The starting design is a 63-residue minibinder, with a leading loop and two helices that rest against a DinB-like domain-containing protein from Granulicella. Every structure and outcome here is a model's prediction, unverified by experiment.

The target: MHPVLQKLQRELHDGLAGLSAEQTQTRRGPDKWNIQQIVEHLLLTYESTRLLVEGRIAKGTPTKAMPTVQQRLGQFVIVTMGRFPGGRISPVMVSPPEGTVRMMSAKELDARVAEELYPMDALFAEAERMWGPSRRCMTHGALGSMTAQQWRRFHFVHGEHHLRQILATRTVMGV

The starting binder: MSFLFVFNPKDEEDFEDFLEVFLLFLEKRSDYFKNHPEELKEAIDFFYQQYEAFLKKRRKRKR

In silico complex, binder last:
């Protein structure tokens, strides 16, 4: 797996370390996601990305879309500068269930992260093999079309943003 | 924020990809939605907003 996503996996692993299935149900405040919901959001973003790239590979052609000027600025801020703006609403497809679900421990969540990151990055590598590393392979709805490497950087920056939320929740818990 | 994960595809192939992913999402979450119809409505409303945005962009490209 590409080193940037290996780093993300290690950081998420370390941020989750030792949490029981009950502890992952803790929120840092009212109306905030609990730790499991934060990780489920990440898992849904990896799955969504994987399915979209897989669809382009199956078609044999990369996206034809080019980013707008506003989208290029957003790509620069998030992907290049590594700055993820807070205070946002996630699309429903990548929002965790709001109601009761089976509780997962850090060990289970960590296994799920690995199960999604490795196949997603394998598809990024395949897209680079098929179309070259400079070709925009697939479109992000808000940011516009990006290369496989820009997608890896996006997931890293986005993942660290949510890792800070996990760590803030651990601080509230005192663990 | 409108930056994050708002799928607003600009061409028909990107919209088709979005639709396939959305349908799989509905299928995978179908058992959950049986007990949470309000969340299903939110998901359908989200899709409709994306579809309307796509149709508006198609009309602009034809002008």
């Amino acid at each position: 797996m590409h080193p940037v996503l290996q780093k993300l996996q290690r950081e998420l692993h370390d941020g989750l370390a030792g949490l029981s299935a009950e502890q992952t149900q803790t929120r840092r405040g009212p109306d905030k996601w609990n730790i499991q919901q934060i990780v489920e959001h990440l898992l849904l973003t990896y799955e969504s990305t994987r399915l979209l790239v897989e669809g382009r590979i199956a078609k044999g052609t990369p996206t034809k879309a080019m980013p707008t000027v506003q989208q290029r600025l957003g790509q620069f801020v998030i992907v290049t500068m590594g700055r993820f703006p807070g205070g946002r609403i996630s699309p429903v497809m990548v929002s965790p269930p709001e109601g009761t679900v089976r509780m997962m421990s850090a060990k289970e969540l960590d296994a799920r992260v690995a199960e999604e990151l490795y196949p997603m990055d394998a598809l990024f590598a395949e897209a680079e093999r098929m179309w070259g590393p400079s070709r925009r392979c697939m479109t992000h709805g808000a940011l516009g079309s990006m290369t496989a490497q820009q997608w890896r950087r996006f997931h890293f920056v986005h993942g660290e943003h949510h890792l800070r939320q996990i760590l803030a929740t651990r601080t509230v818990m005192g663990v | 924020m409108s930056f994050l994960f708002v799928f607003n595809p600009k061409d028909e192939e990107d919209f088709e990809d979005f639709l396939e992913v959305f349908l799989l999402f509905l299928e995978k979450r179908s058992d959950y939605f049986k007990n949470h119809p309000e969340e299903l409505k939110e998901a359908i409303d989200f899709f409709y907003q994306q579809y309307e945005a796509f149709l508006k962009k198609r009309r602009k490209r034809k002008r």

The binder's first helix lays hydrophobic side chains on the target's Leu51, Leu52 and Met93, with salt bridges on either side. Its second helix covers the target's loop at Pro91 to Met93 and reaches Glu98.

The first trial puts threonine in place of the binder's Met1, which rests on target Arg88, and valine in place of Glu39, which hydrogen-bonds to the backbone of target Glu98. Is the pair expected to enhance or reduce affinity? To reduce it. The model finds no reliable pose. Valine's side chain cannot hydrogen-bond, though either replacement could be responsible.

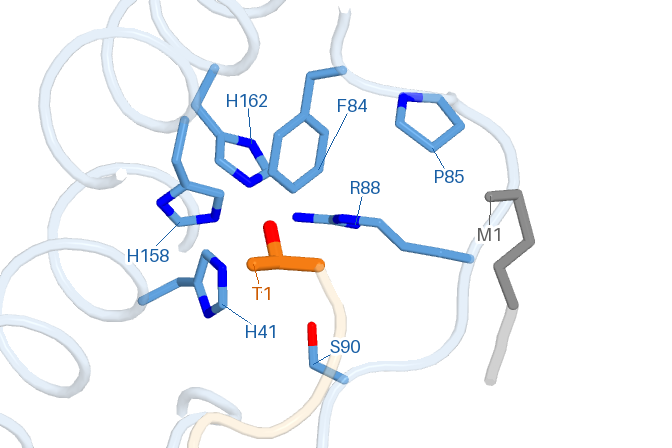
Threonine in place of Met1, overlaid on the earlier pose near target Arg88, with the old side chain gray, the new one orange and target residues blue. Each close-up shows one of several predicted models, with close polar atoms joined by dashes; some don't hold up in repeat predictions, and the text doesn't count them.

Is the predicted effect of glutamine alone in place of Glu39, beside target Glu98, positive, negative or null? Negative, again without a trustworthy pose. Despite the like charge nearby, glutamate may be the better acceptor for that backbone hydrogen bond.

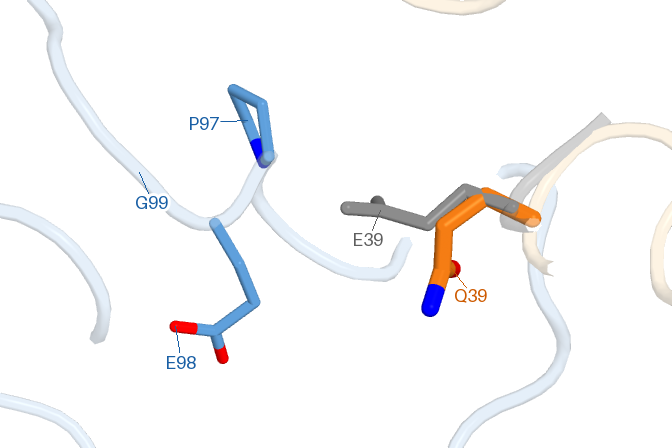
Glutamine in place of Glu39, by target Pro97, Glu98 and Gly99.

Binder Leu24 touches target Leu51, and Lys28 pairs with target Glu47. Is modelled binding worse or better with tryptophan in place of Leu24 and arginine in place of Lys28? Neither. Tryptophan spreads across the target's Leu44, Glu47, Ser48 and Leu51, and arginine keeps the salt bridge. But binder Tyr32 loses its hold on target Pro97 to Gly99, perhaps cancelling the gain.

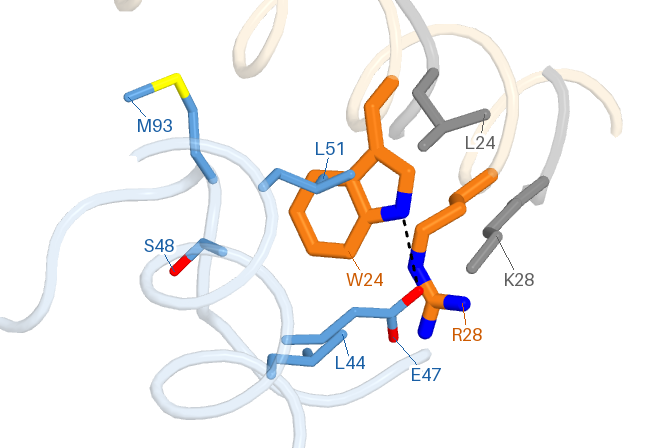
Tryptophan in place of Leu24 and arginine in place of Lys28, by target Leu44, Glu47 and Leu51.

What's the verdict on glutamate in place of Asn8 and alanine in place of Glu16, which only graze the target's Gly141 and Lys59, respectively? Strongly unfavourable, with much weaker predicted binding and no dependable pose. Such faint contacts don't explain the drop.

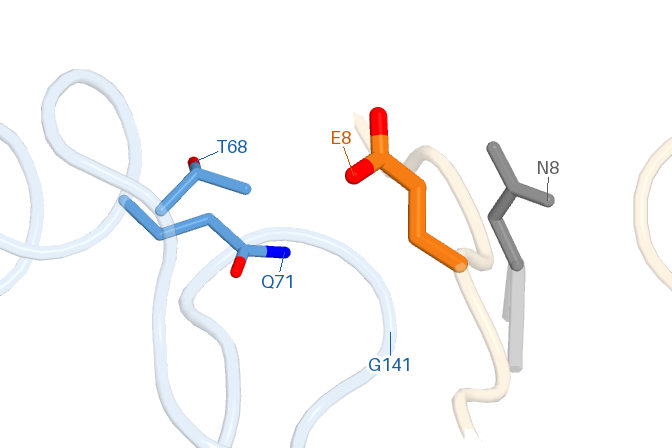
Glutamate in place of Asn8, near target Thr68, Gln71 and Gly141.

Next come leucine in place of Phe22, which leans on target Met93, and aspartate in place of Glu39, the partner of target Glu98. Is this variant predicted to bind worse? Yes, far worse, and its placement is uncertain. Both side chains shrink, so either might fall short of its partner.

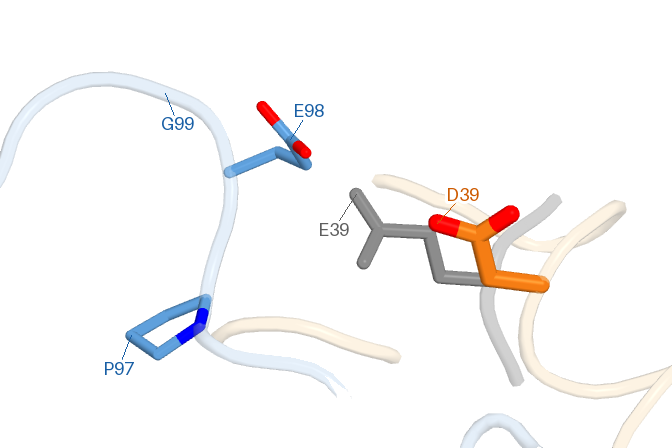
Aspartate in place of Glu39, by target Pro97, Glu98 and Gly99.

Which way does computed affinity move with tryptophan in place of Phe46, which sits on the target's Pro91, Val92 and Met93? Upward. The partners stay the same, so the larger ring probably covers this hydrophobic patch more fully. This becomes the running best.

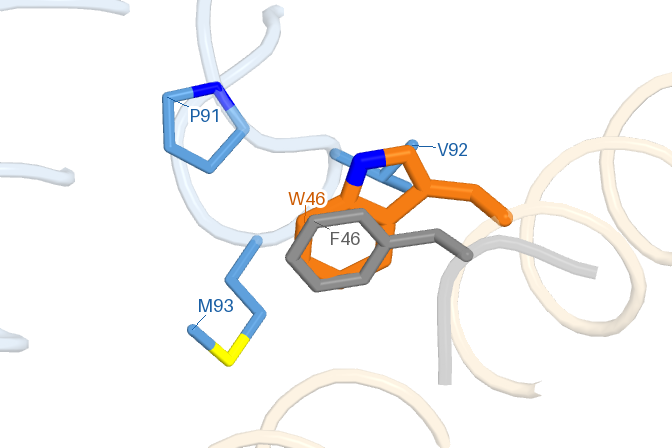
Tryptophan in place of Phe46, against target Pro91, Val92 and Met93.

Binder Phe22 contacts target Met93, while Glu42 lies near the like-charged target Glu98. Are histidine in place of Phe22 and tyrosine in place of Glu42 expected to raise or lower affinity? To lower it. Histidine adds a hydrogen bond to target Ser48 and tyrosine meets target Val92, but the binder shifts. Its Asp17 loses a salt bridge to target Arg56, and its first helix gives up some packing, which may outweigh the additions.

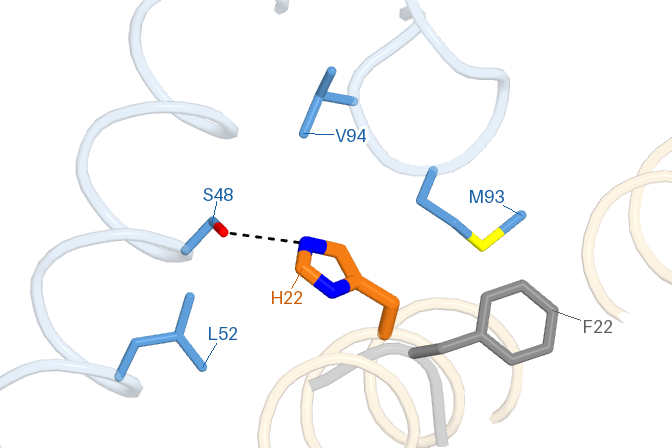
Histidine in place of Phe22, near target Ser48, Leu52 and Met93.

Binder Phe25 rests on target Val92 and Met93, and Arg29 lies on target Pro97 while hydrogen-bonding to the Ser95 backbone. Is the predicted effect of isoleucine in place of Phe25 and methionine in place of Arg29 positive, negative or null? Strongly negative, leaving no credible pose. Losing arginine's polar tip is one possible cause, but this trial cannot separate the two.

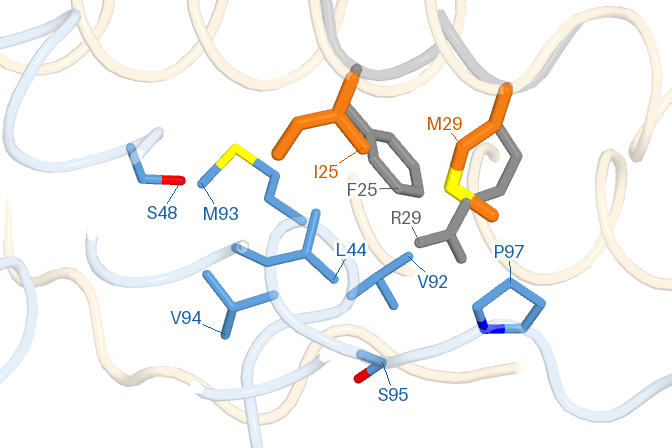
Isoleucine in place of Phe25 and methionine in place of Arg29, overlaid on the earlier pose near target Val92, Met93 and Ser95.

Is modelled binding worse or better with valine in place of Phe5, which brushes target Ile89, and proline in place of Lys28, the partner of target Glu47? Much worse, with no settled pose. Proline is the likelier culprit, since it removes a charge and tends to break helices.

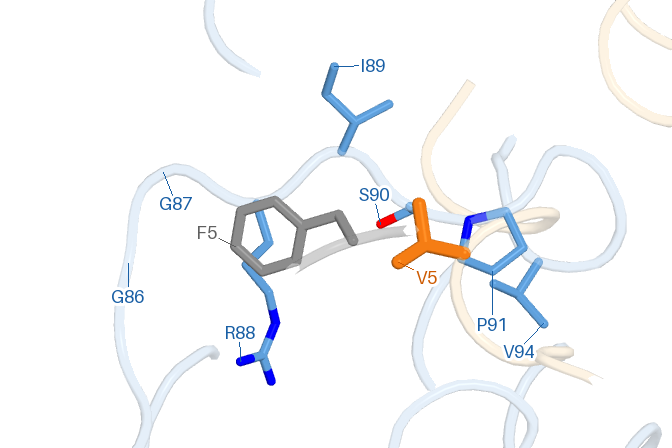
Valine in place of Phe5, overlaid on the earlier pose near target Ile89 and Pro91.

What's the verdict on leucine alone in place of Arg29, which contacts target Ser95 and Pro97? Very unfavourable for predicted binding, and the model cannot place the binder with confidence. Hydrophobic packing apparently cannot substitute for arginine's long, hydrogen-bonding side chain.

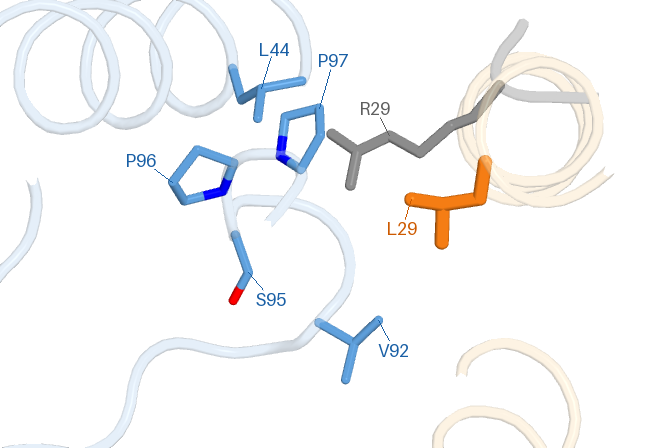
Leucine in place of Arg29, overlaid on the earlier pose near target Ser95 and Pro97.

Binder Asn8 skims target Gly141, and Phe25 sits on target Val92 and Met93. With glutamine in place of Asn8 and methionine in place of Phe25, is the variant predicted to bind worse? No, far better. Gln8 makes a backbone-to-backbone hydrogen bond with target Gly141, while Met25 settles on the target helix at Leu44, Glu47, Ser48 and Leu51. Binder Arg29 switches to a salt bridge with target Glu47, and Glu20 gains one with target Lys59. Flexible methionine may permit this closer fit, though the credit cannot be divided. Both replacements join the running best.

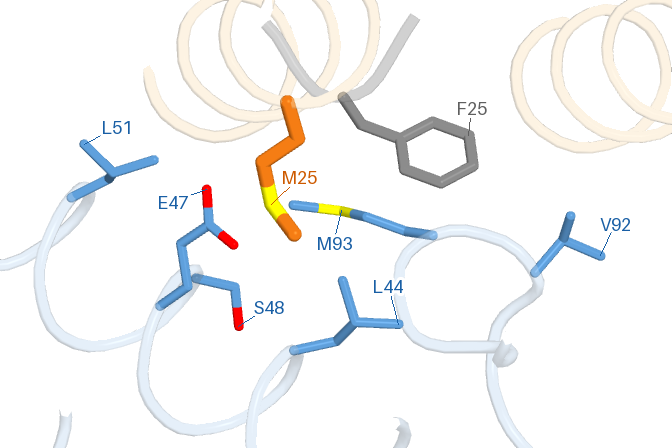
Methionine in place of Phe25, among target Leu44, Glu47, Ser48 and Met93.

Which way does computed affinity move with glutamate in place of Asp14, which hydrogen-bonds to target Thr63 and Thr139? It stays about level. Glutamate keeps Thr139 and touches target Ala65, while binder Glu13 takes over Thr63. The polar network seems able to rearrange around a longer acid.

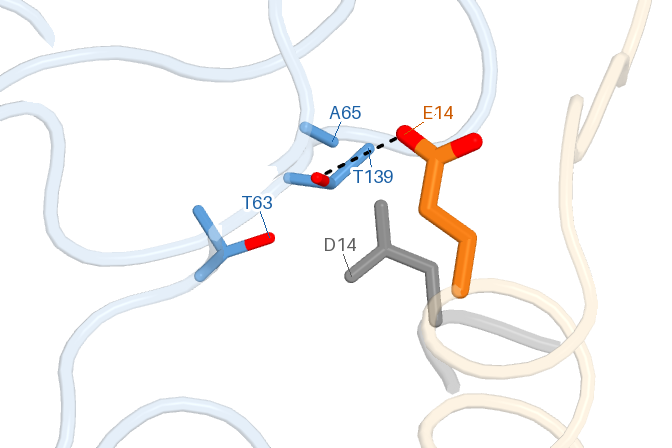
Glutamate in place of Asp14, by target Thr63, Ala65 and Thr139.

Is glycine in place of Phe5, whose ring now lies on target Phe84 and Ile89, expected to enhance or reduce affinity? Neither. Glycine hardly reaches Ile89, which suggests the ring's packing contributes little.

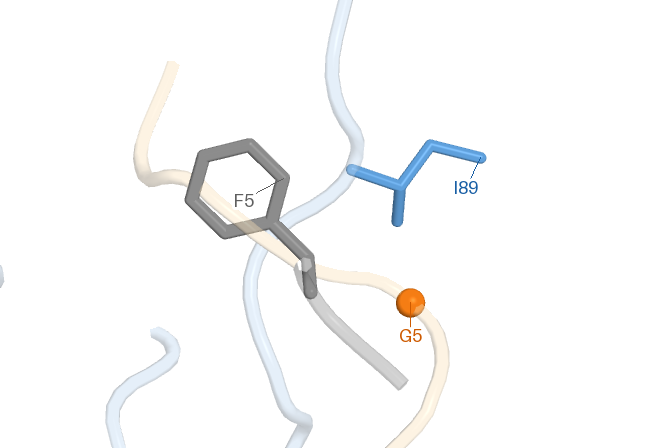
Glycine in place of Phe5 near target Ile89, with the old binder overlaid on the new pose.

Binder Asp11 grazes target Ala65, and Glu42 rests on target Val92. Is the predicted effect of asparagine in place of Asp11 and aspartate in place of Glu42 positive, negative or null? Essentially null. Both new residues touch those partners only faintly, so these positions look peripheral.

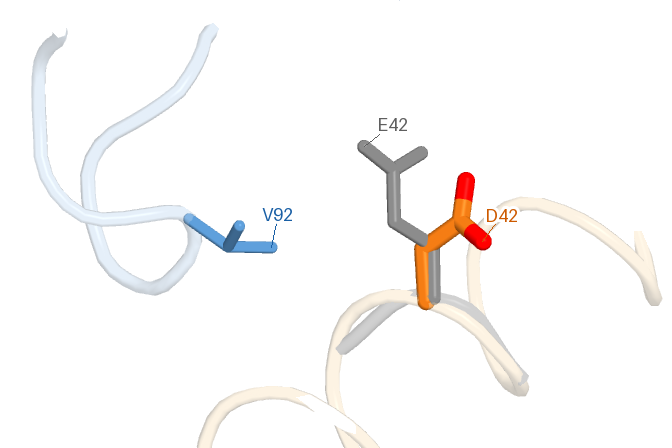
Aspartate in place of Glu42, near target Val92.

Binder Glu13 and Arg29 form salt bridges with the target's Arg56 and Glu47, respectively. Is modelled binding worse or better with arginine in place of Glu13 and lysine in place of Arg29? Far worse, and no convincing pose emerges. Arg13 would face a like charge, and lysine lacks arginine's broad hydrogen-bonding tip. Either could matter.

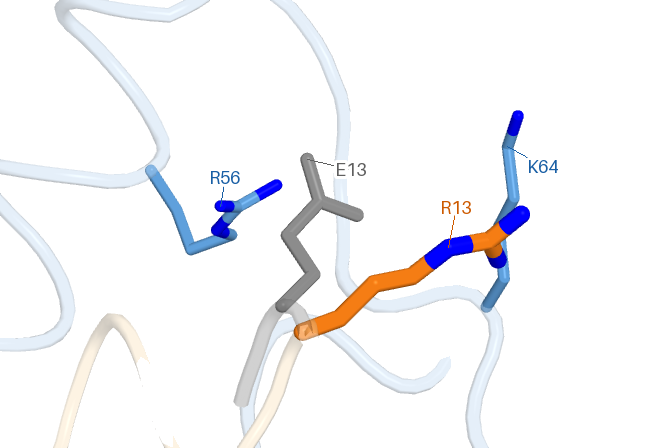
Arginine in place of Glu13, overlaid on the earlier pose near target Arg56 and Lys64.

What's the verdict on arginine in place of Glu39, which bonds to the backbone of target Glu98 and Gly99, and proline in place of Ala43, barely in reach of target Val92? Heavily unfavourable for predicted binding. Arginine touches Glu98 without those hydrogen bonds, and proline meets Val92 but may distort its own helix. The binder shifts, loosening its Tyr32 and breaking its Arg29 salt bridge.

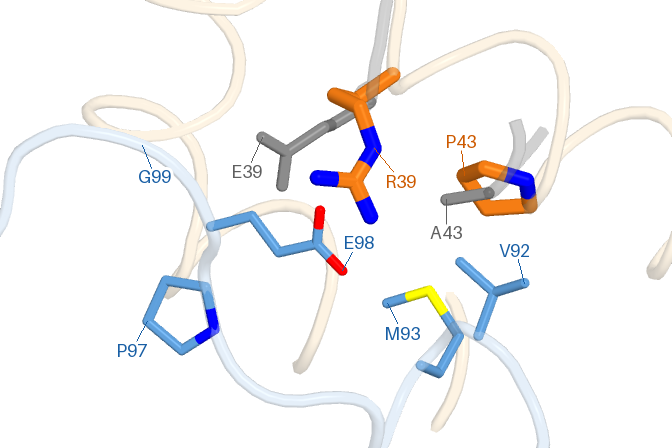
Arginine in place of Glu39 and proline in place of Ala43, near target Val92, Glu98 and Gly99.

Binder Met1 now has no steady partner, while Phe18 lies against target Leu52, Thr139 and Gly141. With leucine in place of Met1 and tyrosine in place of Phe18, is the variant predicted to bind worse? No, better. The pose shifts, and tyrosine keeps the ring's contacts, adds target Met93 and hydrogen-bonds to the backbone of Thr139 and Gly141. Leucine scarcely touches target Ile89, so the new hydroxyl is the likelier cause, although it isn't tested alone. The pair enters the running best.

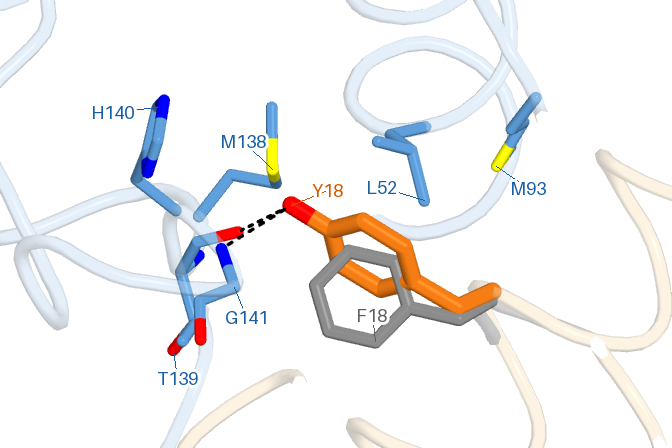
Tyrosine in place of Phe18, among target Leu52, Met93, Thr139 and Gly141.

Which way does computed affinity move with histidine in place of Arg29, the salt-bridge partner of target Glu47? Sharply downward. Histidine manages a hydrogen bond to Glu47, but the binder shifts and its Phe3 and Phe5 lose packing. A shorter, mostly neutral side chain seems a poor stand-in for arginine.

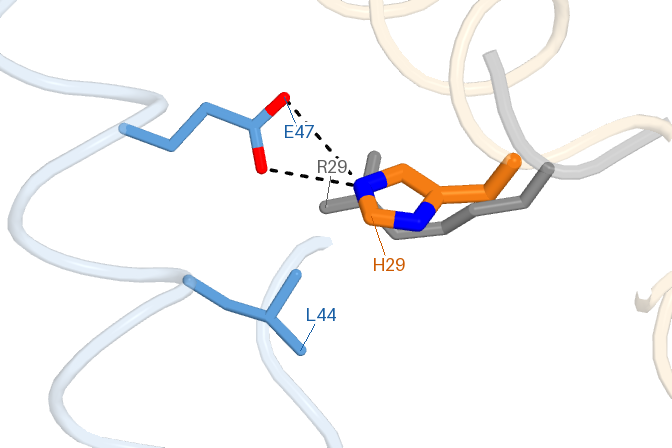
Histidine in place of Arg29, by target Leu44 and Glu47.

The best design overall carries Leu1, Gln8, Tyr18, Met25 and Trp46. It has a confidently modelled interface and is predicted to bind far better than the start.

Its sequence: LSFLFVFQPKDEEDFEDYLEVFLLMLEKRSDYFKNHPEELKEAIDWFYQQYEAFLKKRRKRKR

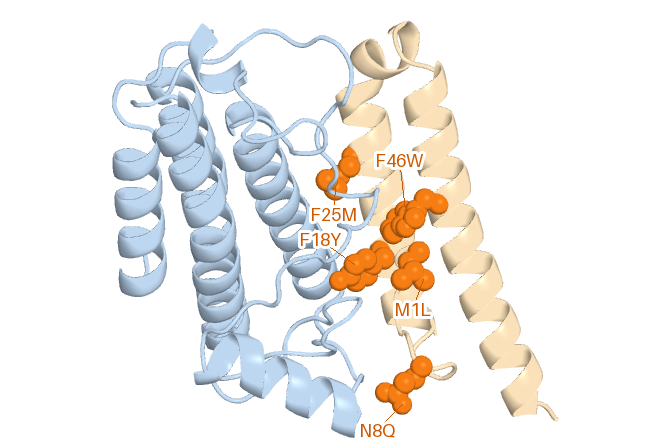
The final complex, with the target pale blue, the binder pale orange and side chains that differ from the start as orange spheres.

For this target, the predictions favour a hydrophobic centre with polar anchors around it. Binder position 46 suits a large aromatic over target Pro91 to Met93, which Val21 and Phe22 help cover at Met93. The best design also has a flexible methionine at 25 against the target helix, and a tyrosine at 18 bonding to the target backbone at Thr139 and Gly141.

Around that centre, the predictions favour keeping the binder's Arg29 opposite target Glu47, and its Glu39 and Tyr32 against the backbone of target Glu98 and Gly99. Acids at binder positions 13, 17 and 20 complement the target's Arg56 and Lys59, while position 14 accepts either acid and position 5 can lose its ring. The changes to avoid are any of the tested replacements at 29 or 39 and, less certainly, smaller residues at 22, a positive charge at 13, or proline within either helix.